The target is the abasic site processing protein from Colwelliaceae.

Target sequence: MCGRINVIDDPLCQLVSDVLGINFATESNPDLCPSQKVATIIQPGQFQQLNADWGLNTHWQSSLLINARAEQVASKPTFKDAFVHSRCLVPCSGWYEWKSVTTDNKAQKQKYLFSHSDNEPFYMAGILFNPESPQLVTLTTQARDHCNDYHHRMPVLIPKEEISAWFDTPSHQLNELMHNATTTTIKVAKVA

Starting binder sequence: MPFRPSDAIALFDRAAKDPDLRARMTNSEFAIYILAKNSDDLSPEDKARLAALYRRYLALVERQ

Computed backbone of the complex, before any changes:
Amino acid sequence: MCGRINVIDDPLCQLVSDVLGINFATESNPDLCPSQKVATIIQPGQFQQLNADWGLNTHWQSSLLINARAEQVASKPTFKDAFVHSRCLVPCSGWYEWKSVTTDNKAQKQKYLFSHSDNEPFYMAGILFNPESPQLVTLTTQARDHCNDYHHRMPVLIPKEEISAWFDTPSHQLNELMHNATTTTIKVAKVA
Amino acid sequence: MPFRPSDAIALFDRAAKDPDLRARMTNSEFAIYILAKNSDDLSPEDKARLAALYRRYLALVERQ
Repeated sequence: MCGRINVIDDPLCQLVSDVLGINFATESNPDLCPSQKVATIIQPGQFQQLNADWGLNTHWQSSLLINARAEQVASKPTFKDAFVHSRCLVPCSGWYEWKSVTTDNKAQKQKYLFSHSDNEPFYMAGILFNPESPQLVTLTTQARDHCNDYHHRMPVLIPKEEISAWFDTPSHQLNELMHNATTTTIKVAKVA
Repeated sequence: MPFRPSDAIALFDRAAKDPDLRARMTNSEFAIYILAKNSDDLSPEDKARLAALYRRYLALVERQ
């Protein structure tokens, strides 16, 4: 489950600010969890930062909805309107996954950090709800290439060259952009 | 070019009347609404009108 984000402000804030032409600012949170504030990017004519709570409250369950599967987001009643009207990006330094491993004949969970090999930002795709108190749901897709060795899902990552397309393309034409076509810039490291 | 909060009312009013415009509106609606409803540039009457237009816009999109 893509439910833990790594945010390290230096160099993230400067690199995002340069890419988007804005003053992007967030505090470091190397262990950003559901329910916490997340800096997102929206485009109400030009790029702007909006802080949102990670996770959607619903009336039918007590747990937050934190992810939506990109393969279904355009058709699921819970997500389809937000996918048309309230797409966003989450600039981050990386994300975590846990993998069951056997060490000395004992099953354990090993934490792995996924990060950019050139220390550039990732831009996770998301959708926003409740404009009075914004709540974020991030998009996931099937894991590709070496990422699949750790977990079968991964966040949808929008290349910096495609950020304008993420916001400006009609939602029914976005499928190709959500498949994470290139994974060669993703490195994976064990975390103690 | 900065988005103007007063343009939001005109945008959603036009979008209610123009299916081709609705088809071209891809992602800005939530963000435009947030910016405009929180603006000091709109009177309370204009904010109430904006909210009504936004609800109507969402209903039209949902029927498509």

Every structure and every effect on binding described here is a computational prediction, not a measurement.

## Three edits on helix 3

What does N27→A + E29→I + Y33→F do to the starting binder? Its N27 hydrogen-bonds to the backbone of target R87 and touches R87 and F167, E29 hydrogen-bonds to target H85, and Y33 rests on target P131.

The variant is inferior by the score, with no reliable pose, so the starting design remains the parent. All three edits remove polar groups. Lost hydrogen bonds may be the cost, but no single edit can be blamed.

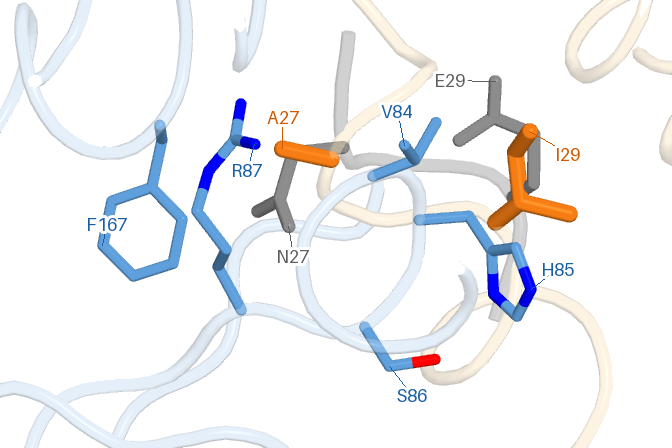
N27→A and E29→I near target H85, R87 and F167, with old side chains gray, new ones orange and target residues blue. Each close-up shows one of several predicted models, with close polar atoms joined by dashes; some don't hold up in repeat predictions, and the text doesn't count them.

## A loop aspartate

Does D18→N matter, when binder D18 makes no lasting contact with the target?

By the score it is far superior, and it becomes the parent. N18 makes no lasting contact either, but the pose shifts. Binder R22 gains a salt bridge to target D81, and binder N27 and F30 settle against target H85. Binder E29 and F30 lose their hydrogen bonds to H85, and F30 leaves target L128. Removing a negative charge may favor this arrangement indirectly.

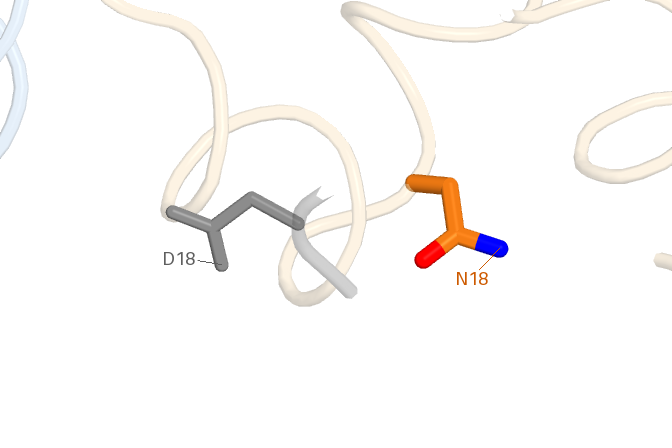
D18→N, with the old binder laid onto the new pose and no target residue near enough to draw.

## Isoleucine 32

Binder I32, on helix 3, leans on target P44. How does its isomer fare in I32→L?

This variant is superior by the score and is carried forward. L32 touches the same proline, so the contacts don't explain the gain. Leucine generally suits helices better than isoleucine, which may help.

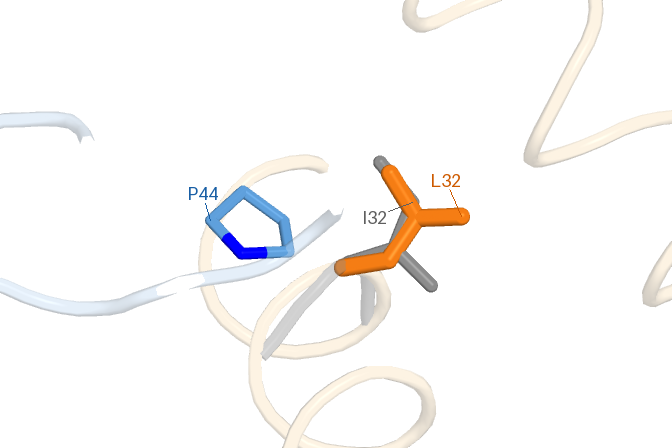
I32→L beside target P44.

## A charge at position 27

What happens with N27→D? In the parent, N27 lies against target H85 and R87 and hydrogen-bonds to the backbone of S86 and R87.

The result is far inferior by the score, and no convincing pose emerges. Aspartate has nearly the same shape but cannot donate a side-chain hydrogen bond. Its charge is probably hard to bury against the target's backbone, even with an arginine nearby.

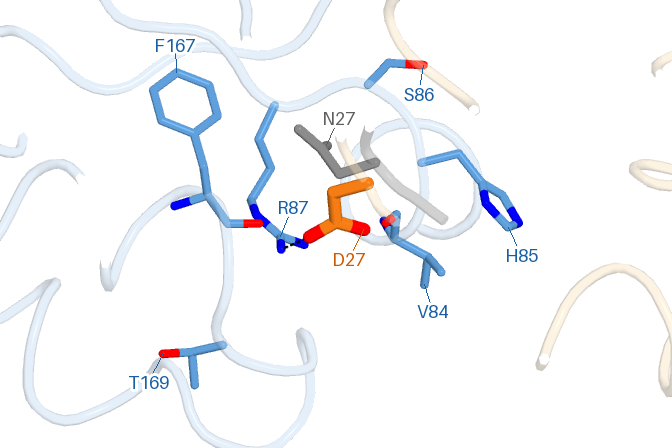
N27→D beside target H85, S86 and R87.

## Alanine 31

Binder A31 sits against target I42 and P44. What does the larger side chain of A31→L do there?

It leaves the design far inferior by the score, without a dependable pose. Alanine's methyl group likely fills the available space, so leucine would push helix 3 away from the target.

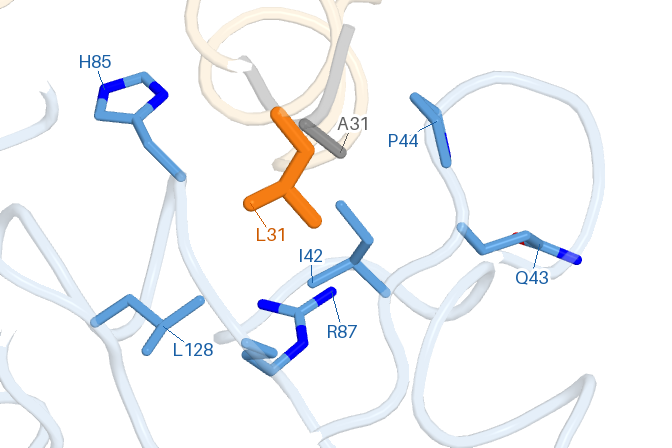
A31→L near target I42, Q43 and P44.

## Positions 28, 30 and 34

How does S28→M + F30→Y + I34→L compare? Binder S28 only grazes target Q43 and P44, F30 touches target H85, S86 and P131, and I34 lies on target L50 and P131.

The combination is inferior by the score. M28 rests on P44, Y30 loses P131, and L34 trades L50 for target L128, while binder L35 reaches target Q48. The new contacts may fit less well than the old, though the edits can't be separated here.

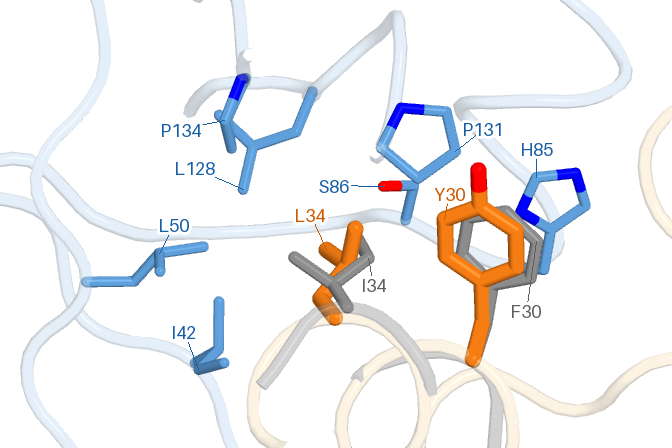
I34→L and F30→Y among target L50, H85, L128 and P131.

## Tyrosine at position 30

What about F30→Y alone, which adds a hydroxyl to the ring touching target H85, S86 and P131?

It is about level with the parent by the score, so F30 stays. Y30 keeps H85 and S86 but gives up P131. The hydroxyl seems tolerable, which suggests that the previous variant's decline involves S28→M, I34→L or the combination.

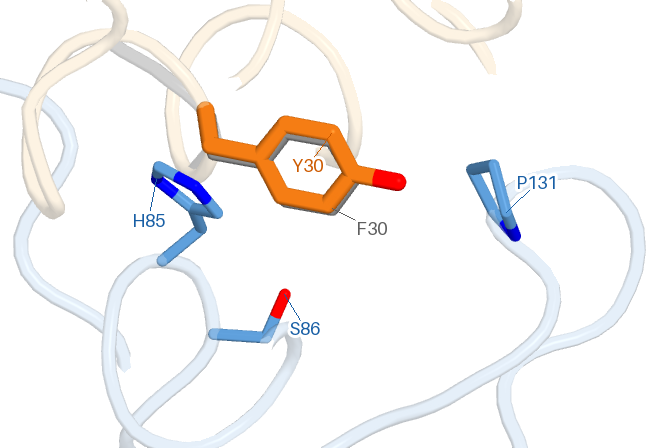
F30→Y with target H85, S86 and P131.

## A ring at position 37

Binder K37 lies along target P131 and E132, forming a salt bridge with the glutamate. Can tryptophan take its place, in K37→W?

By the score the variant is far inferior, and its placement on the target is uncertain. A bulky, rigid ring probably suits this polar spot less than a flexible, positively charged chain.

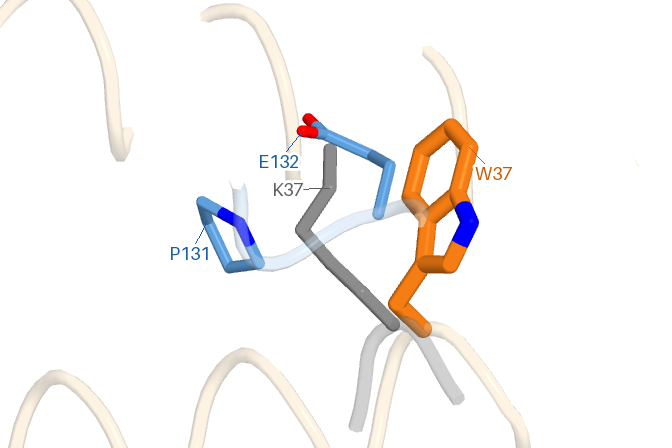
K37→W beside target P131 and E132.

## Edits on two helices

Where does F30→L + I34→L + R49→V lead? Binder F30 touches target H85, S86 and P131, I34 touches target L50 and P131, and R49, on helix 4, rests against target G45.

It leads to a design far inferior by the score, with no trustworthy pose. Losing the ring, reshaping position 34 and shortening position 49 could each loosen the fit. Both variants containing I34→L have fallen behind, but neither isolates it.

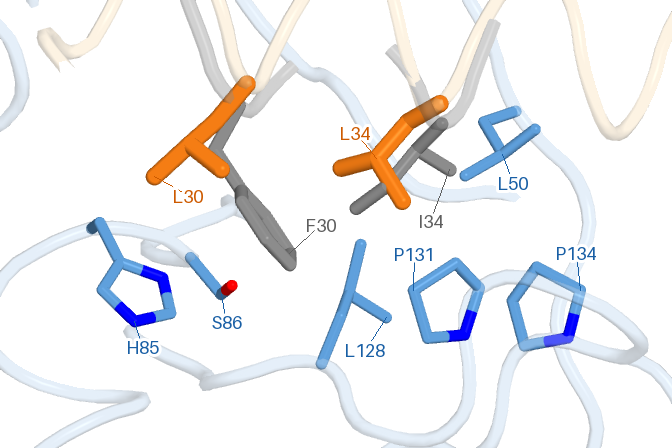
I34→L and F30→L near target L50, H85 and P131.

## Reversing a charge

What follows from K37→E, which swaps the sign of the binder residue that touches target P131 and pairs with E132?

The variant is far inferior by the score and finds no well-defined pose. Glutamate would face another glutamate, so repulsion is a likely cause. Together with the tryptophan result, this suggests that both charge and shape matter here.

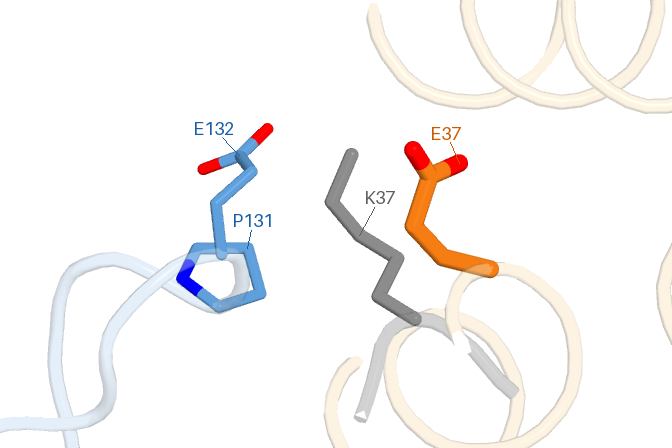
K37→E next to target P131 and E132.

## Polar side chains on helix 3

How does the binder respond to S28→E + I34→Q + L35→E? Its S28 brushes target Q43 and P44, I34 covers target L50 and P131, and L35 sits on P44.

This set is far inferior by the score, and the model cannot place it with confidence. Two hydrophobic contacts turn polar and two negative charges arrive, probably a poor match for a surface of leucine and proline. Each edit's share is unknown.

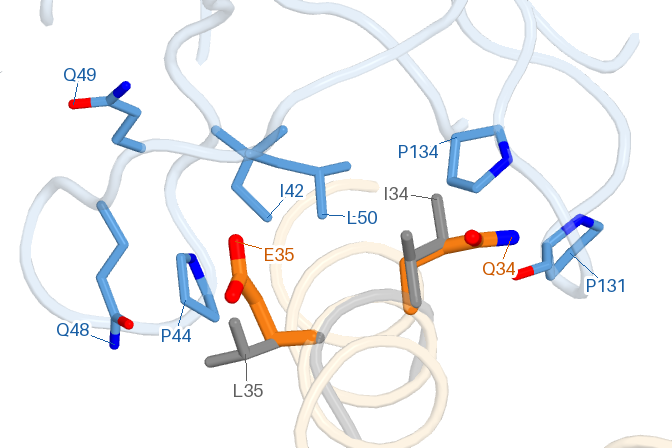
I34→Q and L35→E near target P44, L50 and P131.

## Histidine at position 30

What does F30→H change, putting a smaller, polar ring where the binder meets target H85, S86 and P131?

The score is roughly unchanged, and the parent stays. H30 touches only H85 and hydrogen-bonds to its backbone. The backbone of binder M25 also bonds to H85, and binder S28 bonds to the backbone of target Q43 and P44. These hydrogen bonds may offset the lost packing.

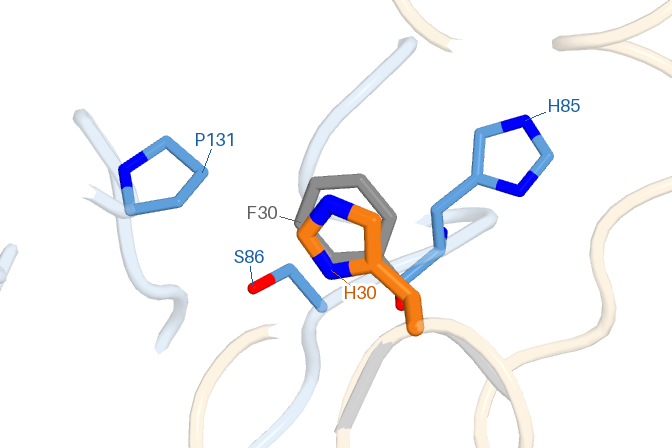
F30→H with target H85, S86 and P131.

## Histidine at position 33

Binder Y33 lies on target P131. What does the same small ring do here, in Y33→H?

This one is far inferior by the score, lacking a credible pose. Aromatic faces pack well against proline, and histidine may be too small and polar to replace tyrosine's.

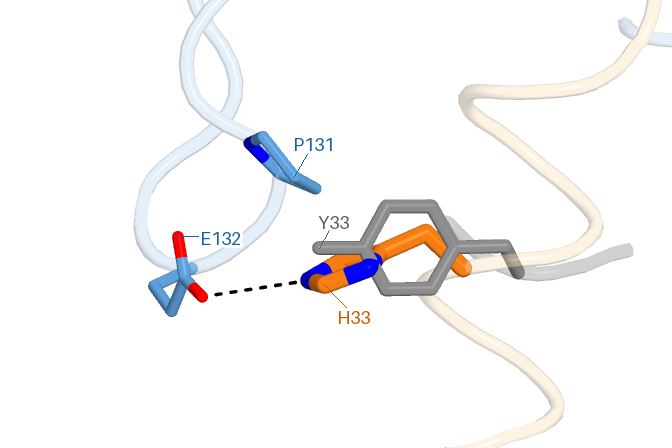
Y33→H beside target P131 and E132.

## Serine at position 27

How does N27→S fare, shortening the binder residue that touches target H85 and R87 and bonds to the backbone of S86 and R87?

By the score it is comparable to the parent, which is kept. S27 retains only the H85 contact. The backbones of binder R22 and M25 now hydrogen-bond to H85, and R22 packs against target D81. Binder K37 loses its salt bridge, and binder R49 leaves target G45. Asparagine's bonds thus look replaceable, which points to charge as aspartate's problem.

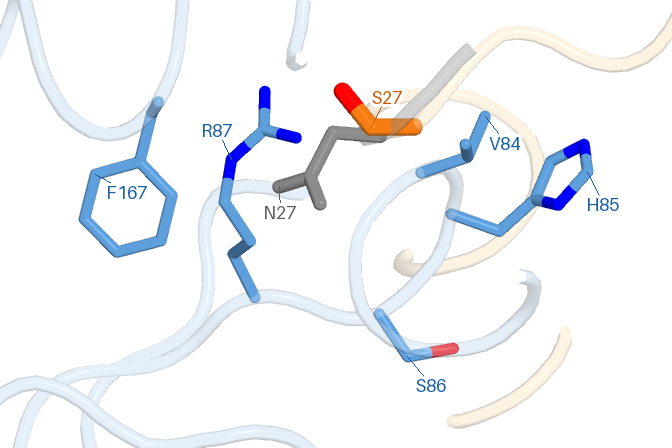
N27→S near target H85, S86 and R87.

## Arginine 22

On helix 2, binder R22 forms a salt bridge with target D81 and touches H85. What is the effect of R22→Y?

The design becomes far inferior by the score, and no clear pose is found. Tyrosine might still touch the histidine, but it cannot pair with aspartate's charge. The salt bridge that appeared with D18→N may therefore be an anchor.

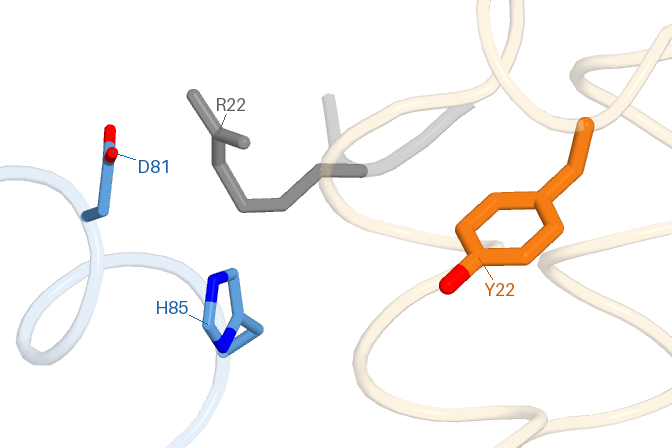
R22→Y with target D81 and H85.

## Asparagine 38

Binder N38 nestles against target L50 and P134 and hydrogen-bonds to the backbone of P131. How does N38→V do among these nonpolar neighbors?

It proves far inferior by the score, with the pose left unresolved. Valine's side chain cannot make that hydrogen bond, and its branching near the backbone is awkward in a helix. Either could explain the drop.

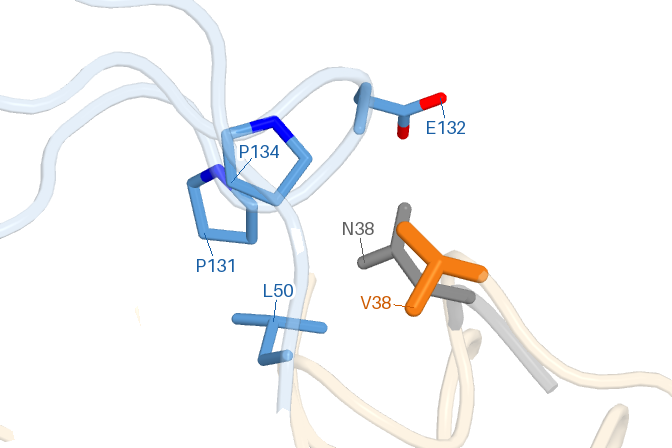
N38→V among target L50, P131 and P134.

## Threonine 26

What comes of T26→A, in the loop just before helix 3, where the binder's threonine only skims target H85?

The variant is far inferior by the score and has no reliable pose. So slight a contact hardly explains this. Threonine often caps the start of a helix with its hydroxyl, so alanine may unsettle the binder's main contact helix.

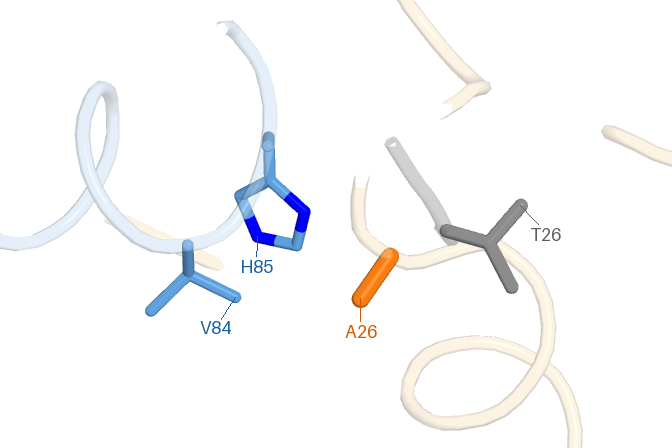
T26→A near target V84 and H85.

## Helix 1 and the loop

What does S6→A + A15→I + T26→S bring? Binder S6 and A15, on helix 1, have no consistent target contacts, and T26 lightly touches target H85.

Superior by the score, this variant becomes the parent. A6 and I15 remain off the interface, and S26 still just brushes H85. Binder L35 gains target Q48, while F30 loses target S86 and K37 loses its salt bridge. These contacts don't explain the gain, and no edit can be credited alone. Serine does keep a hydroxyl, consistent with the capping idea.

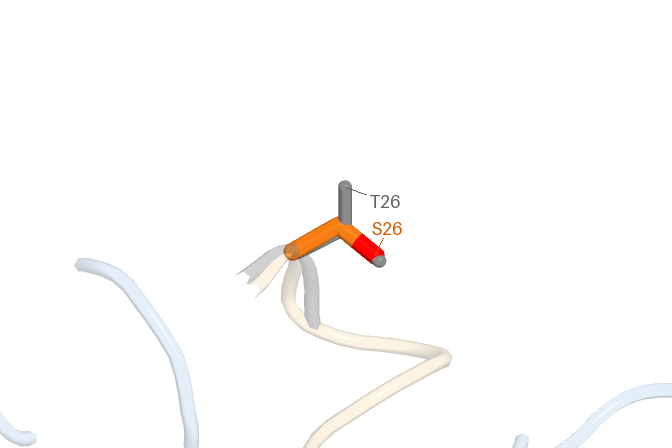
T26→S, with no target residue close enough to be drawn.

## What the target wants

The best design carries S6→A + A15→I + D18→N + T26→S + I32→L. It is far superior to the start by the score, and its interface is predicted with confidence.

Final binder sequence: MPFRPADAIALFDRIAKNPDLRARMSNSEFALYILAKNSDDLSPEDKARLAALYRRYLALVERQ

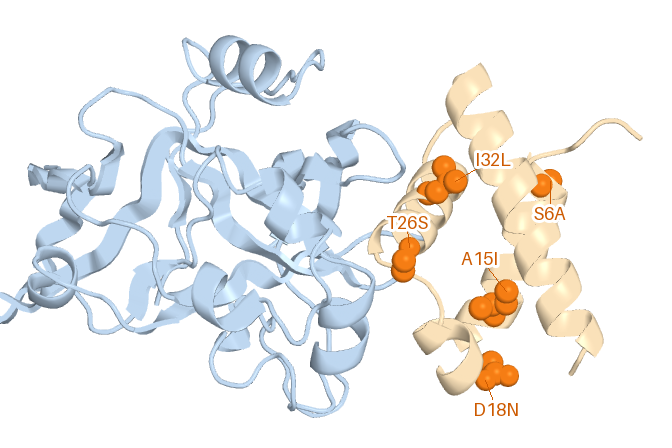
The whole final complex, with the target pale blue, the binder pale orange and side chains that differ from the start as orange spheres.

The predictions favor a binder whose helix 3 lays a mostly nonpolar face across target I42, P44, L50 and P131. On the binder, that means a small alanine at 31, leucine at 32, tyrosine at 33 and probably hydrophobic residues at 34 and 35. Position 30, against target H85, accepts phenylalanine, tyrosine or histidine.

Around that face, they favor binder R22 paired with target D81, neutral asparagine or serine at 27, and N38 bonding to the backbone of target P131. Lysine is preferred at 37, beside target E132, although its salt bridge is dispensable. Off the main contact surface, asparagine is favored over aspartate at 18, and a hydroxyl at 26 appears to matter.

The edits to avoid, by these predictions, are negative charge at 27 or 37, extra bulk at 31 or 37, histidine at 33, and replacements that strip away the charge at 22, the amide at 38 or the hydroxyl at 26.